A tryptophan sits in a helix near the end of the target chain, with alanines and an aspartate just before it and a second helical stretch nearby. The target is an antibiotic biosynthesis monooxygenase from Myxococcota, and the binder is a nanobody. Nothing here has been measured: every structure and every effect on binding is a prediction.

Target sequence: MNEEIVWTLDGDIREGKQDELRALLSRASESVESEEAGTLGWEMFLSEDGTKLHALERYADSKAALAHLGGFAKIAKDFMAMVEVTGFAVYGAASEELRAAIADWQPRYHAPFGGFRR

Starting nanobody: QVQLVESGGGLVQAGDSLRLSCAASGRRSIFVVMGWFRQAPGKERERVASINFLEPTIDYADSVKGRFTISRDNAKRTLYLQMNTLKPEDTAVYYCAALDLVGDDYWGQGTQVTVSS

Computed backbone of the complex, before any changes:
């Protein structure tokens, strides 16, 4: 049974912060890759005009997603200083514990309906 | 900014129950920890119960285990403390507190709970 959780985050990059954000995300990506075995994908995309961040993140299960939030806390202050979060969407059967942790950001939840992922 | 407002305190008899509420309002945040603290006259503030949302864990002070239950209504942004089998020793001002993901902490102004013999 697929327990994976995918989420996306949309944000506006604050004026003048793109280069600093790139550096922060590069360091964070290295830490996540080395430290979080349950984070299966952690990808950051930039809009063509350079003003918006779109994150695509994949977790082995809800527990792995919770662990990532704990790790993200280390950089959260710097990240929020550079990005204004404007959207948050979750795909998969998130556990009650995960739902509780992210509830205040009012995620848009999407249950499995079809398809596959390799 | 985030504001926390407690309600549900009052005067009750020993053995009674009360349910405290803590409503969060203002800016949306990812809370790492939310909890209840209390301070009786002449004593230091002490933790009563807390939820860590990321581990996740729930912890209680020994003096309230089995009698108090902490919970949260996610949709209402409201933290609860169900207090059963109240004792005069539970008399205190009860405070709601939260720590968010970026490291900021928030405190309510408190609600009085008084348990008479």
């Amino acid at each position: 049974m697929n327990e994976e959780i995918v989420w996306t985050l949309d944000g506006d990059i604050r004026e003048g912060k793109q280069d600093e954000l790139r550096a922060l995300l590069s360091r964070a990506s290295e830490s996540v890759e080395s430290e979080e075995a349950g984070t299966l994908g952690w990808e950051m995309f930039l809009s063509e005009d350079g003003t918006k961040l779109h994150a695509l993140e994949r977790y082995a299960d809800s527990k792995a997603a919770l662990a990532h939030l704990g790790g993200f806390a280390k950089i959260a202050k710097d990240f929020m200083a550079m990005v204004e979060v404007t959207g948050f969407a979750v795909y998969g059967a998130a556990s009650e514990e995960l739902r509780a942790a992210i509830a205040d950001w009012q995620p848009r939840y999407h249950a499995p309906f079809g398809g596959f992922r390799r | 900014q985030v504001q926390l407002v407690e309600s549900g305190g009052g005067l009750v008899q020993a053995g009674d129950s009360l349910r405290l509420s803590c409503a969060a309002s203002g800016r949306r945040s990812i809370f790492v920890v939310m909890g209840w603290f209390r301070q009786a006259p002449g004593k230091e503030r002490e933790r009563v119960a807390s939820i860590n949302f990321l581990e996740p864990t729930i912890d209680y002070a020994d003096s309230v285990k089995g009698r108090f239950t902490i919970s949260r209504d996610n949709a209402k942004r409201t933290l609860y403390l169900q207090m059963n089998t109240l004792k005069p020793e539970d008399t205190a001002v009860y405070y709601c507190a939260a720590l968010d993901l970026v490291g900021d902490d928030y405190w309510g102004q408190g609600t009085q709970v008084t348990v008479s013999s």

Residues are numbered sequentially along each chain, without an antibody numbering scheme. Each mutant makes one substitution in the nanobody and is compared with the parent sequence, the best design up to that point.

## Mutant 1: Ile30

Problem: Hypothetically, would changing isoleucine 30 to proline make this binder worse or better at binding the target?

Solution: Better, by prediction, so this becomes the parent sequence. In CDR1, Ile30 lies against target Ile102 and Trp105, whereas proline meets Asp104 and Trp105. The binder's Arg72 gains a salt bridge to target Asp104 and its Leu101 trades target Ala76 for Trp105, though Ser29 loses a backbone hydrogen bond. Proline's rigid ring may hold the loop in a favorable shape.

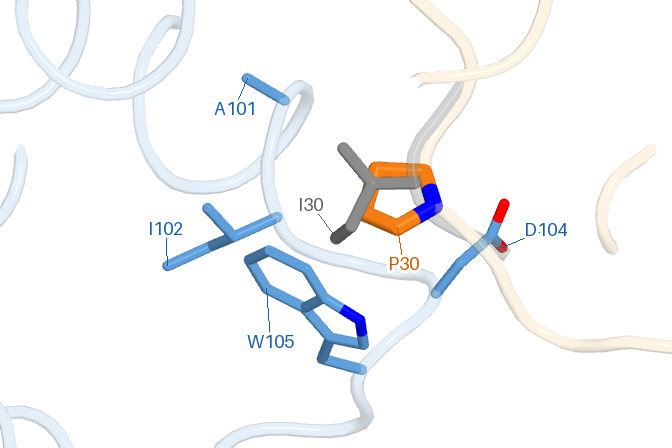
Isoleucine 30 (gray) to proline (orange), with target Ala101, Ile102, Asp104 and Trp105 in blue. Each close-up shows one of several predicted models, with close polar atoms joined by dashes; some don't hold up in repeat predictions, and the text doesn't count them.

## Mutant 2: Ser29

Problem: What does changing serine 29 to lysine do to binding?

Solution: It weakens predicted binding, and serine stays. This CDR1 serine only grazes target Asp104, while lysine reaches Met80. A long, charged side chain may be a poor partner for that nonpolar methionine.

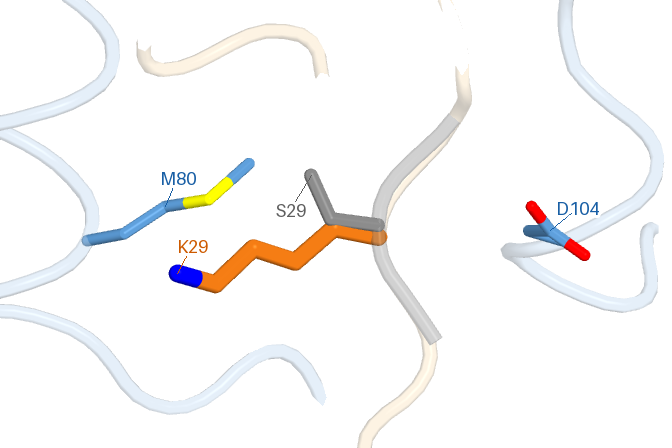
Serine 29 to lysine, with target Met80 and Asp104.

## Mutant 3: Leu54

Problem: Can you tell whether changing leucine 54 to tryptophan damages the interface?

Solution: No, predicted binding holds, and leucine is retained. From CDR2, Leu54 touches target Leu69. Tryptophan adds Phe72, Ala73, Ala101 and Trp105, and hydrogen bonds to the Ala101 backbone. However, the binder's Leu101 loses target Phe72 and Ala73, so the big ring may largely be taking over surface that was already covered.

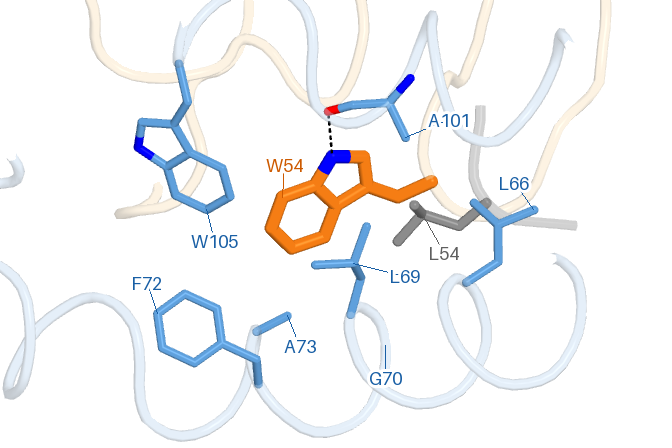
Leucine 54 to tryptophan, with target Leu69, Phe72, Ala73, Ala101 and Trp105.

## Mutant 4: Leu101

Problem: How would changing leucine 101 to aspartate alter engagement with the target?

Solution: Predicted engagement is much weaker, and the substitution is dropped. This CDR3 leucine nestles against target Phe72, Ala73 and Trp105. With aspartate, the binder cannot be placed reliably. Burying a charge in such a greasy patch is probably costly.

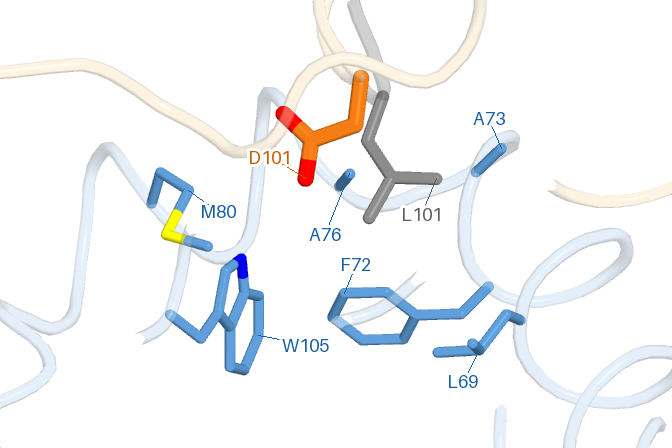
Leucine 101 to aspartate, with target Phe72, Ala73 and Trp105.

## Mutant 5: Leu101

Problem: Imagine the parent sequence with only leucine 101 changed to threonine. How would its affinity compare?

Solution: Predicted affinity is far lower, so leucine remains. Again, no dependable binding arrangement emerges. Threonine is uncharged but short and polar, suggesting that the patch around target Phe72 and Trp105 needs nonpolar bulk as well as neutrality.

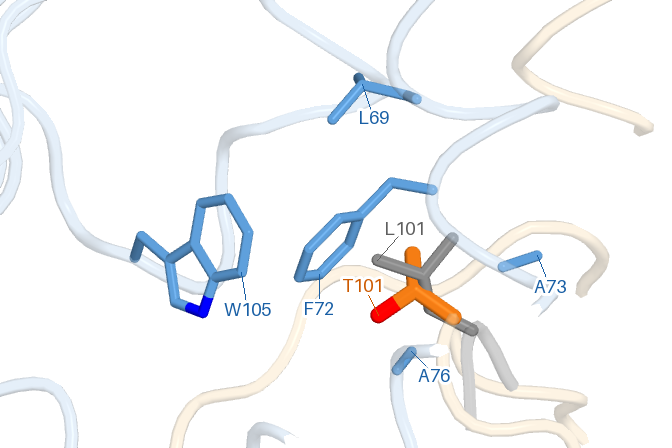
Leucine 101 to threonine, with target Phe72, Ala73 and Trp105.

## Mutant 6: Phe31

Problem: Does changing phenylalanine 31 to serine bring stronger binding?

Solution: No, predicted binding weakens, and the parent sequence stands. Phe31, in CDR1, scarcely meets target Asp104, whereas serine hydrogen bonds to it, including through the backbone. The new bonds do not explain the result; perhaps the loop misses the support of a larger nonpolar side chain.

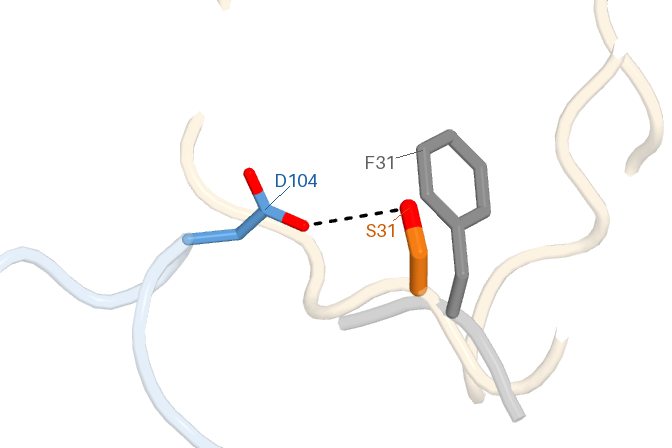
Phenylalanine 31 to serine, with target Asp104.

## Mutant 7: Pro30

Problem: Would changing proline 30 to methionine make this a worse binder or a better one?

Solution: Much worse in the model, so proline is kept. Proline contacts target Asp104 and Trp105. Methionine contacts Ile102 and Trp105, as the original isoleucine does, and the binder's Leu101 slips off Trp105. Being nonpolar seems insufficient here; proline's compact shape or stiffness probably matters.

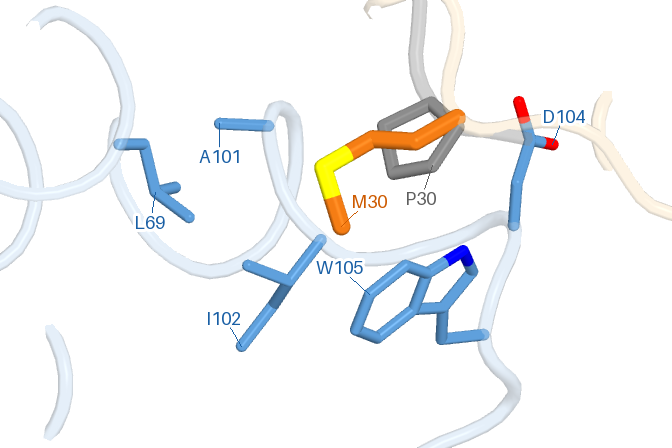
Proline 30 to methionine, with target Ile102, Asp104 and Trp105.

## Mutant 8: Arg28

Problem: What happens to binding on changing arginine 28 to asparagine?

Solution: Computed binding weakens, and arginine stays. This CDR1 arginine rests on target Asp104 and Gln106, while asparagine makes only a backbone hydrogen bond with Trp105. The shorter, neutral residue likely gives up both reach and attraction to the aspartate.

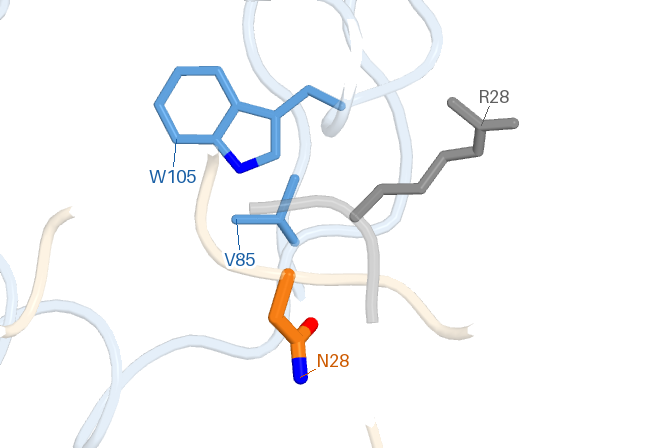
Arginine 28 to asparagine, with the old binder laid onto the new pose and target Val85 and Trp105 drawn.

## Mutant 9: Val102

Problem: Does changing valine 102 to isoleucine harm the interface?

Solution: No, binding is expected to hold, though valine is not replaced. From CDR3, Val102 leans on target Ala76 and Lys77. Isoleucine keeps both and adds Met80. There appears to be room for an extra carbon, but little reward for it.

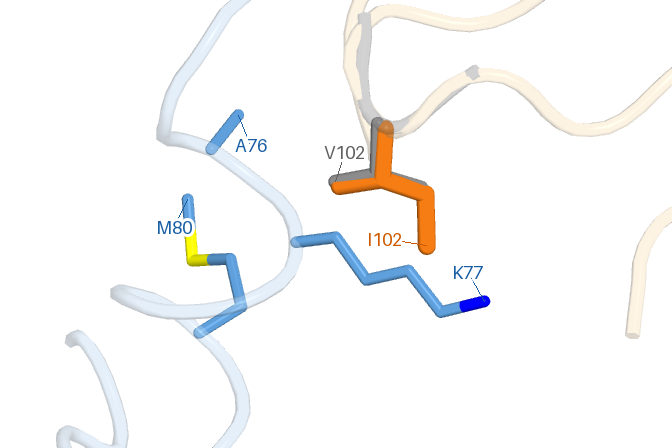
Valine 102 to isoleucine, with target Ala76, Lys77 and Met80.

## Mutant 10: Pro56

Problem: How would changing proline 56 to histidine affect engagement?

Solution: Modelled engagement falls sharply, and proline remains. Pro56, in CDR2, sits against target Glu97. Histidine keeps that contact and adds Leu66, while the binder's Arg28 moves from target Asp104 to Trp105. The added contact may be outweighed by losing proline's restraint on the backbone.

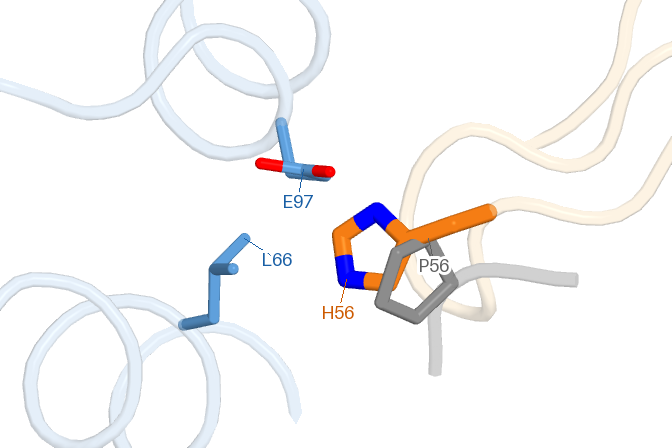
Proline 56 to histidine, with target Leu66 and Glu97.

## Mutant 11: Leu54

Problem: Picture the parent sequence with leucine 54 changed to methionine. How would its affinity compare?

Solution: Predicted affinity is lower, so leucine is kept. Methionine preserves the contact with target Leu69 and adds Ala101, which leaves the decline unexplained. Since tryptophan is tolerated, size is an unlikely cause; methionine's flexibility might be responsible.

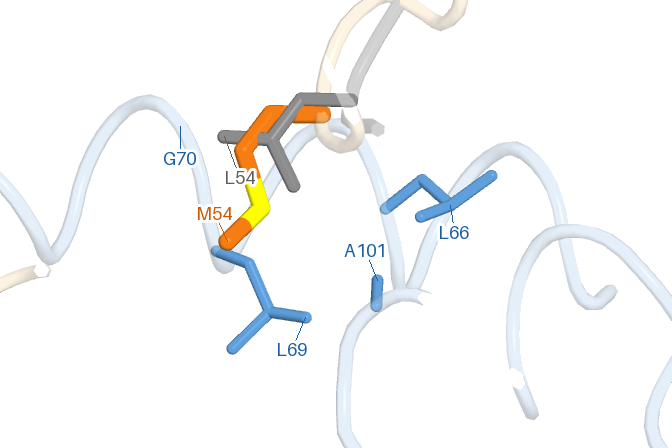
Leucine 54 to methionine, with target Leu69 and Ala101.

## Mutant 12: Pro56

Problem: Does changing proline 56 to glycine give stronger binding than the parent sequence?

Solution: No, predicted binding is far weaker, and the substitution is discarded. Glycine loses target Glu97 and finds no lasting partner, and the binder's Arg28 no longer rests on target Gln106. With both larger and smaller replacements faring badly, proline's ring probably helps shape CDR2.

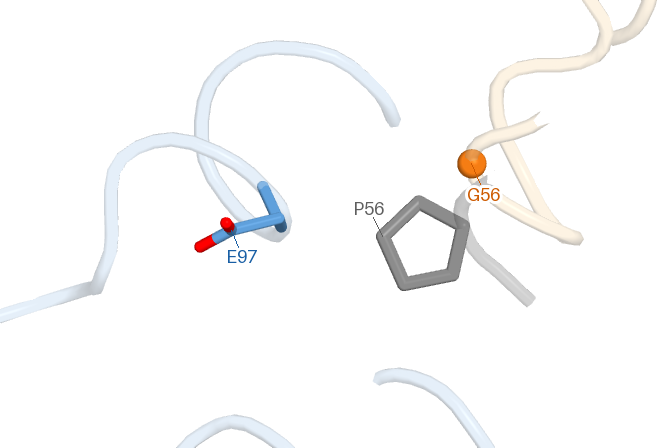
Proline 56 to glycine, with target Glu97.

## Mutant 13: Phe53

Problem: Hypothetically, would changing phenylalanine 53 to histidine worsen or improve binding?

Solution: Predicted binding worsens greatly, so phenylalanine stays. This CDR2 ring covers target Ala100 and Ala101. Histidine keeps only Ala101, and the binder's Arg72 loses its hydrogen bond to the target's Ala100 backbone. The alanines' methyl groups likely suit a broad nonpolar ring better than a smaller, polar one.

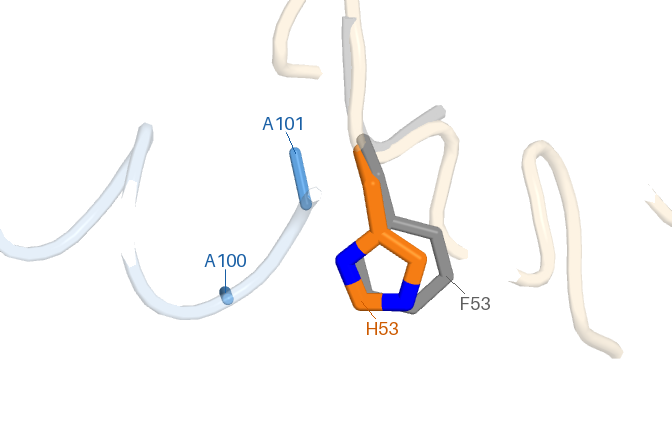
Phenylalanine 53 to histidine, with target Ala100 and Ala101.

## Mutant 14: Phe31

Problem: What does changing phenylalanine 31 to methionine do to binding?

Solution: It strengthens predicted binding, and this becomes the parent sequence. Phenylalanine just brushes target Asp104, and methionine just brushes Ala101 and Asp104, while the binder's Arg77 loses its close packing against Asp104. These contacts do not explain the gain. Methionine may supply nonpolar bulk that serine lacks, in a more adaptable shape than phenylalanine.

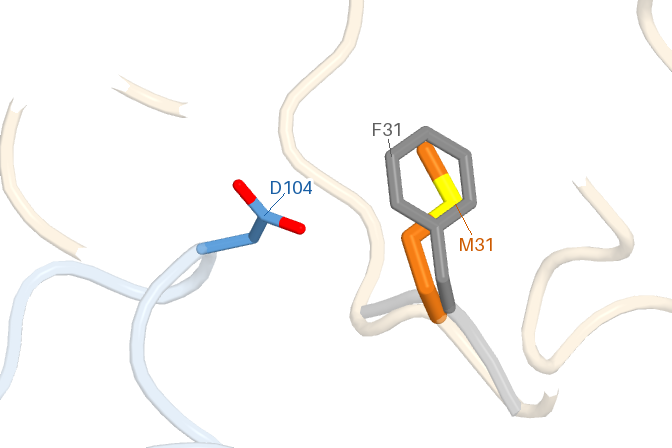
Phenylalanine 31 to methionine, with target Asp104.

## Mutant 15: Pro30

Problem: Can you tell whether changing proline 30 to arginine damages the interface?

Solution: Yes, binding is predicted to suffer badly, and proline is retained. Proline sits on target Trp105, whereas the arginine mutant yields no trustworthy placement. Like methionine, arginine is long and flexible, and it also brings charge to a spot that seems to prefer a compact, nonpolar ring.

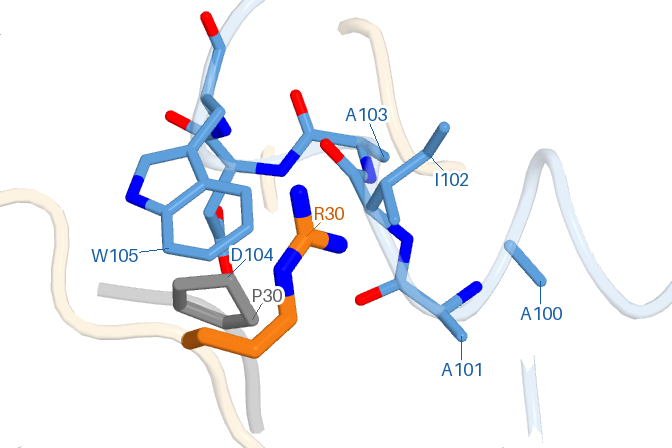
Proline 30 to arginine, laid onto the earlier design's pose, with target Ile102, Asp104 and Trp105.

## Mutant 16: Asp105

Problem: How would changing the binder's aspartate 105 to threonine alter engagement?

Solution: Predicted engagement is about the same, and aspartate stays. Neither residue makes a persistent target contact from this CDR3 position, which probably explains why removing the charge matters so little.

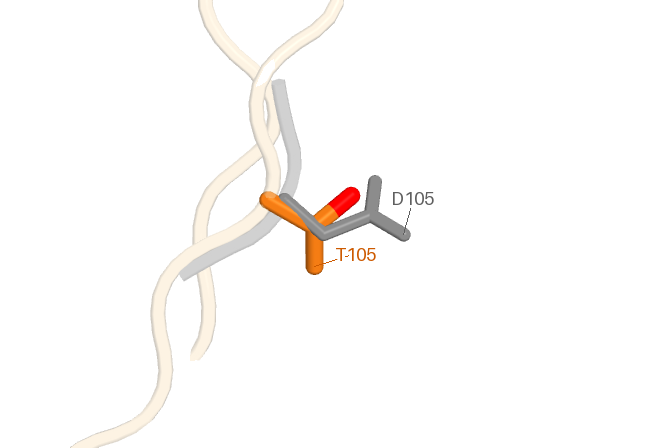
Aspartate 105 to threonine, with no target residue near enough to draw.

## Mutant 17: Ser29

Problem: Imagine the parent sequence with only serine 29 changed to threonine. How would its affinity compare?

Solution: Predicted affinity is higher, and threonine is carried forward. Serine skims target Asp104, while threonine settles against Met80. Lysine also reaches Met80, so contact alone is not enough. Threonine may benefit from offering a methyl group without lysine's length or charge.

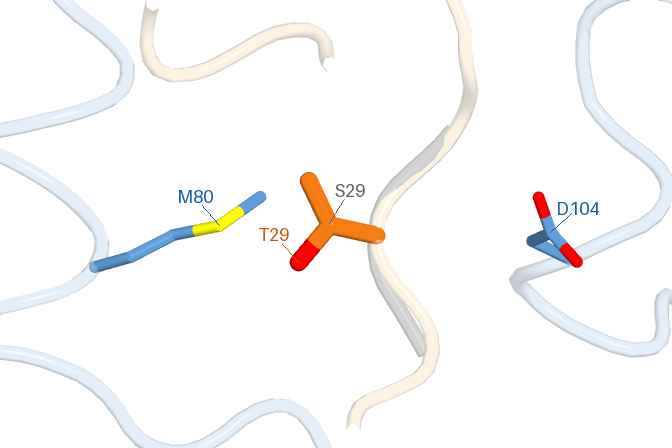
Serine 29 to threonine, with target Met80 and Asp104.

## The resulting nanobody

The best design combines three CDR1 substitutions: serine 29 to threonine, isoleucine 30 to proline and phenylalanine 31 to methionine. It is predicted to bind far better than the starting nanobody, and its interface is modelled with confidence.

Final sequence: QVQLVESGGGLVQAGDSLRLSCAASGRRTPMVVMGWFRQAPGKERERVASINFLEPTIDYADSVKGRFTISRDNAKRTLYLQMNTLKPEDTAVYYCAALDLVGDDYWGQGTQVTVSS

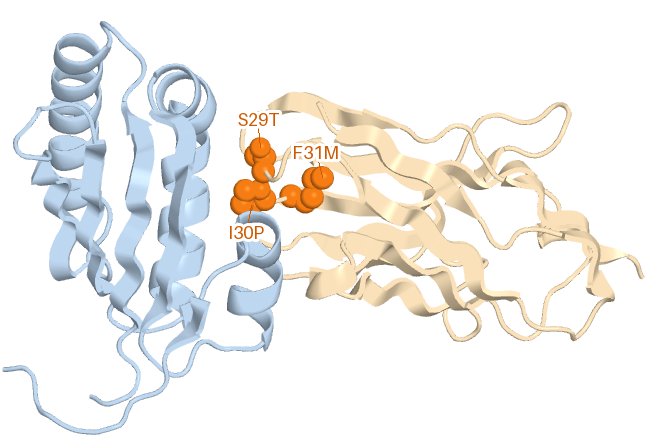
The whole final complex, with the target pale blue, the binder pale orange and the substituted side chains as orange spheres.

## What this target wants

The predictions favor nonpolar cover for the target's helices. Binder Leu101 lies on target Phe72, Ala73 and Trp105, and binder Phe53 on target Ala100 and Ala101; the polar replacements tried at either position are very costly. Leucine or tryptophan suits position 54, beside target Leu69, and valine or isoleucine suits position 102, beside target Ala76 and Lys77.

They also favor proline at position 30, against target Trp105, and at 56, against target Glu97, with compact threonine at 29 and methionine at 31. Arginines surround target Asp104: Arg28 rests on it and hydrogen bonds to target Gln106, while framework Arg72 and Arg77, both untested, form salt bridges with it.

The predictions argue against replacing either proline, shortening Arg28, or placing lysine at 29, serine at 31 or methionine at 54. Extra contacts alone are a poor guide, since several mutants gain them with no predicted benefit.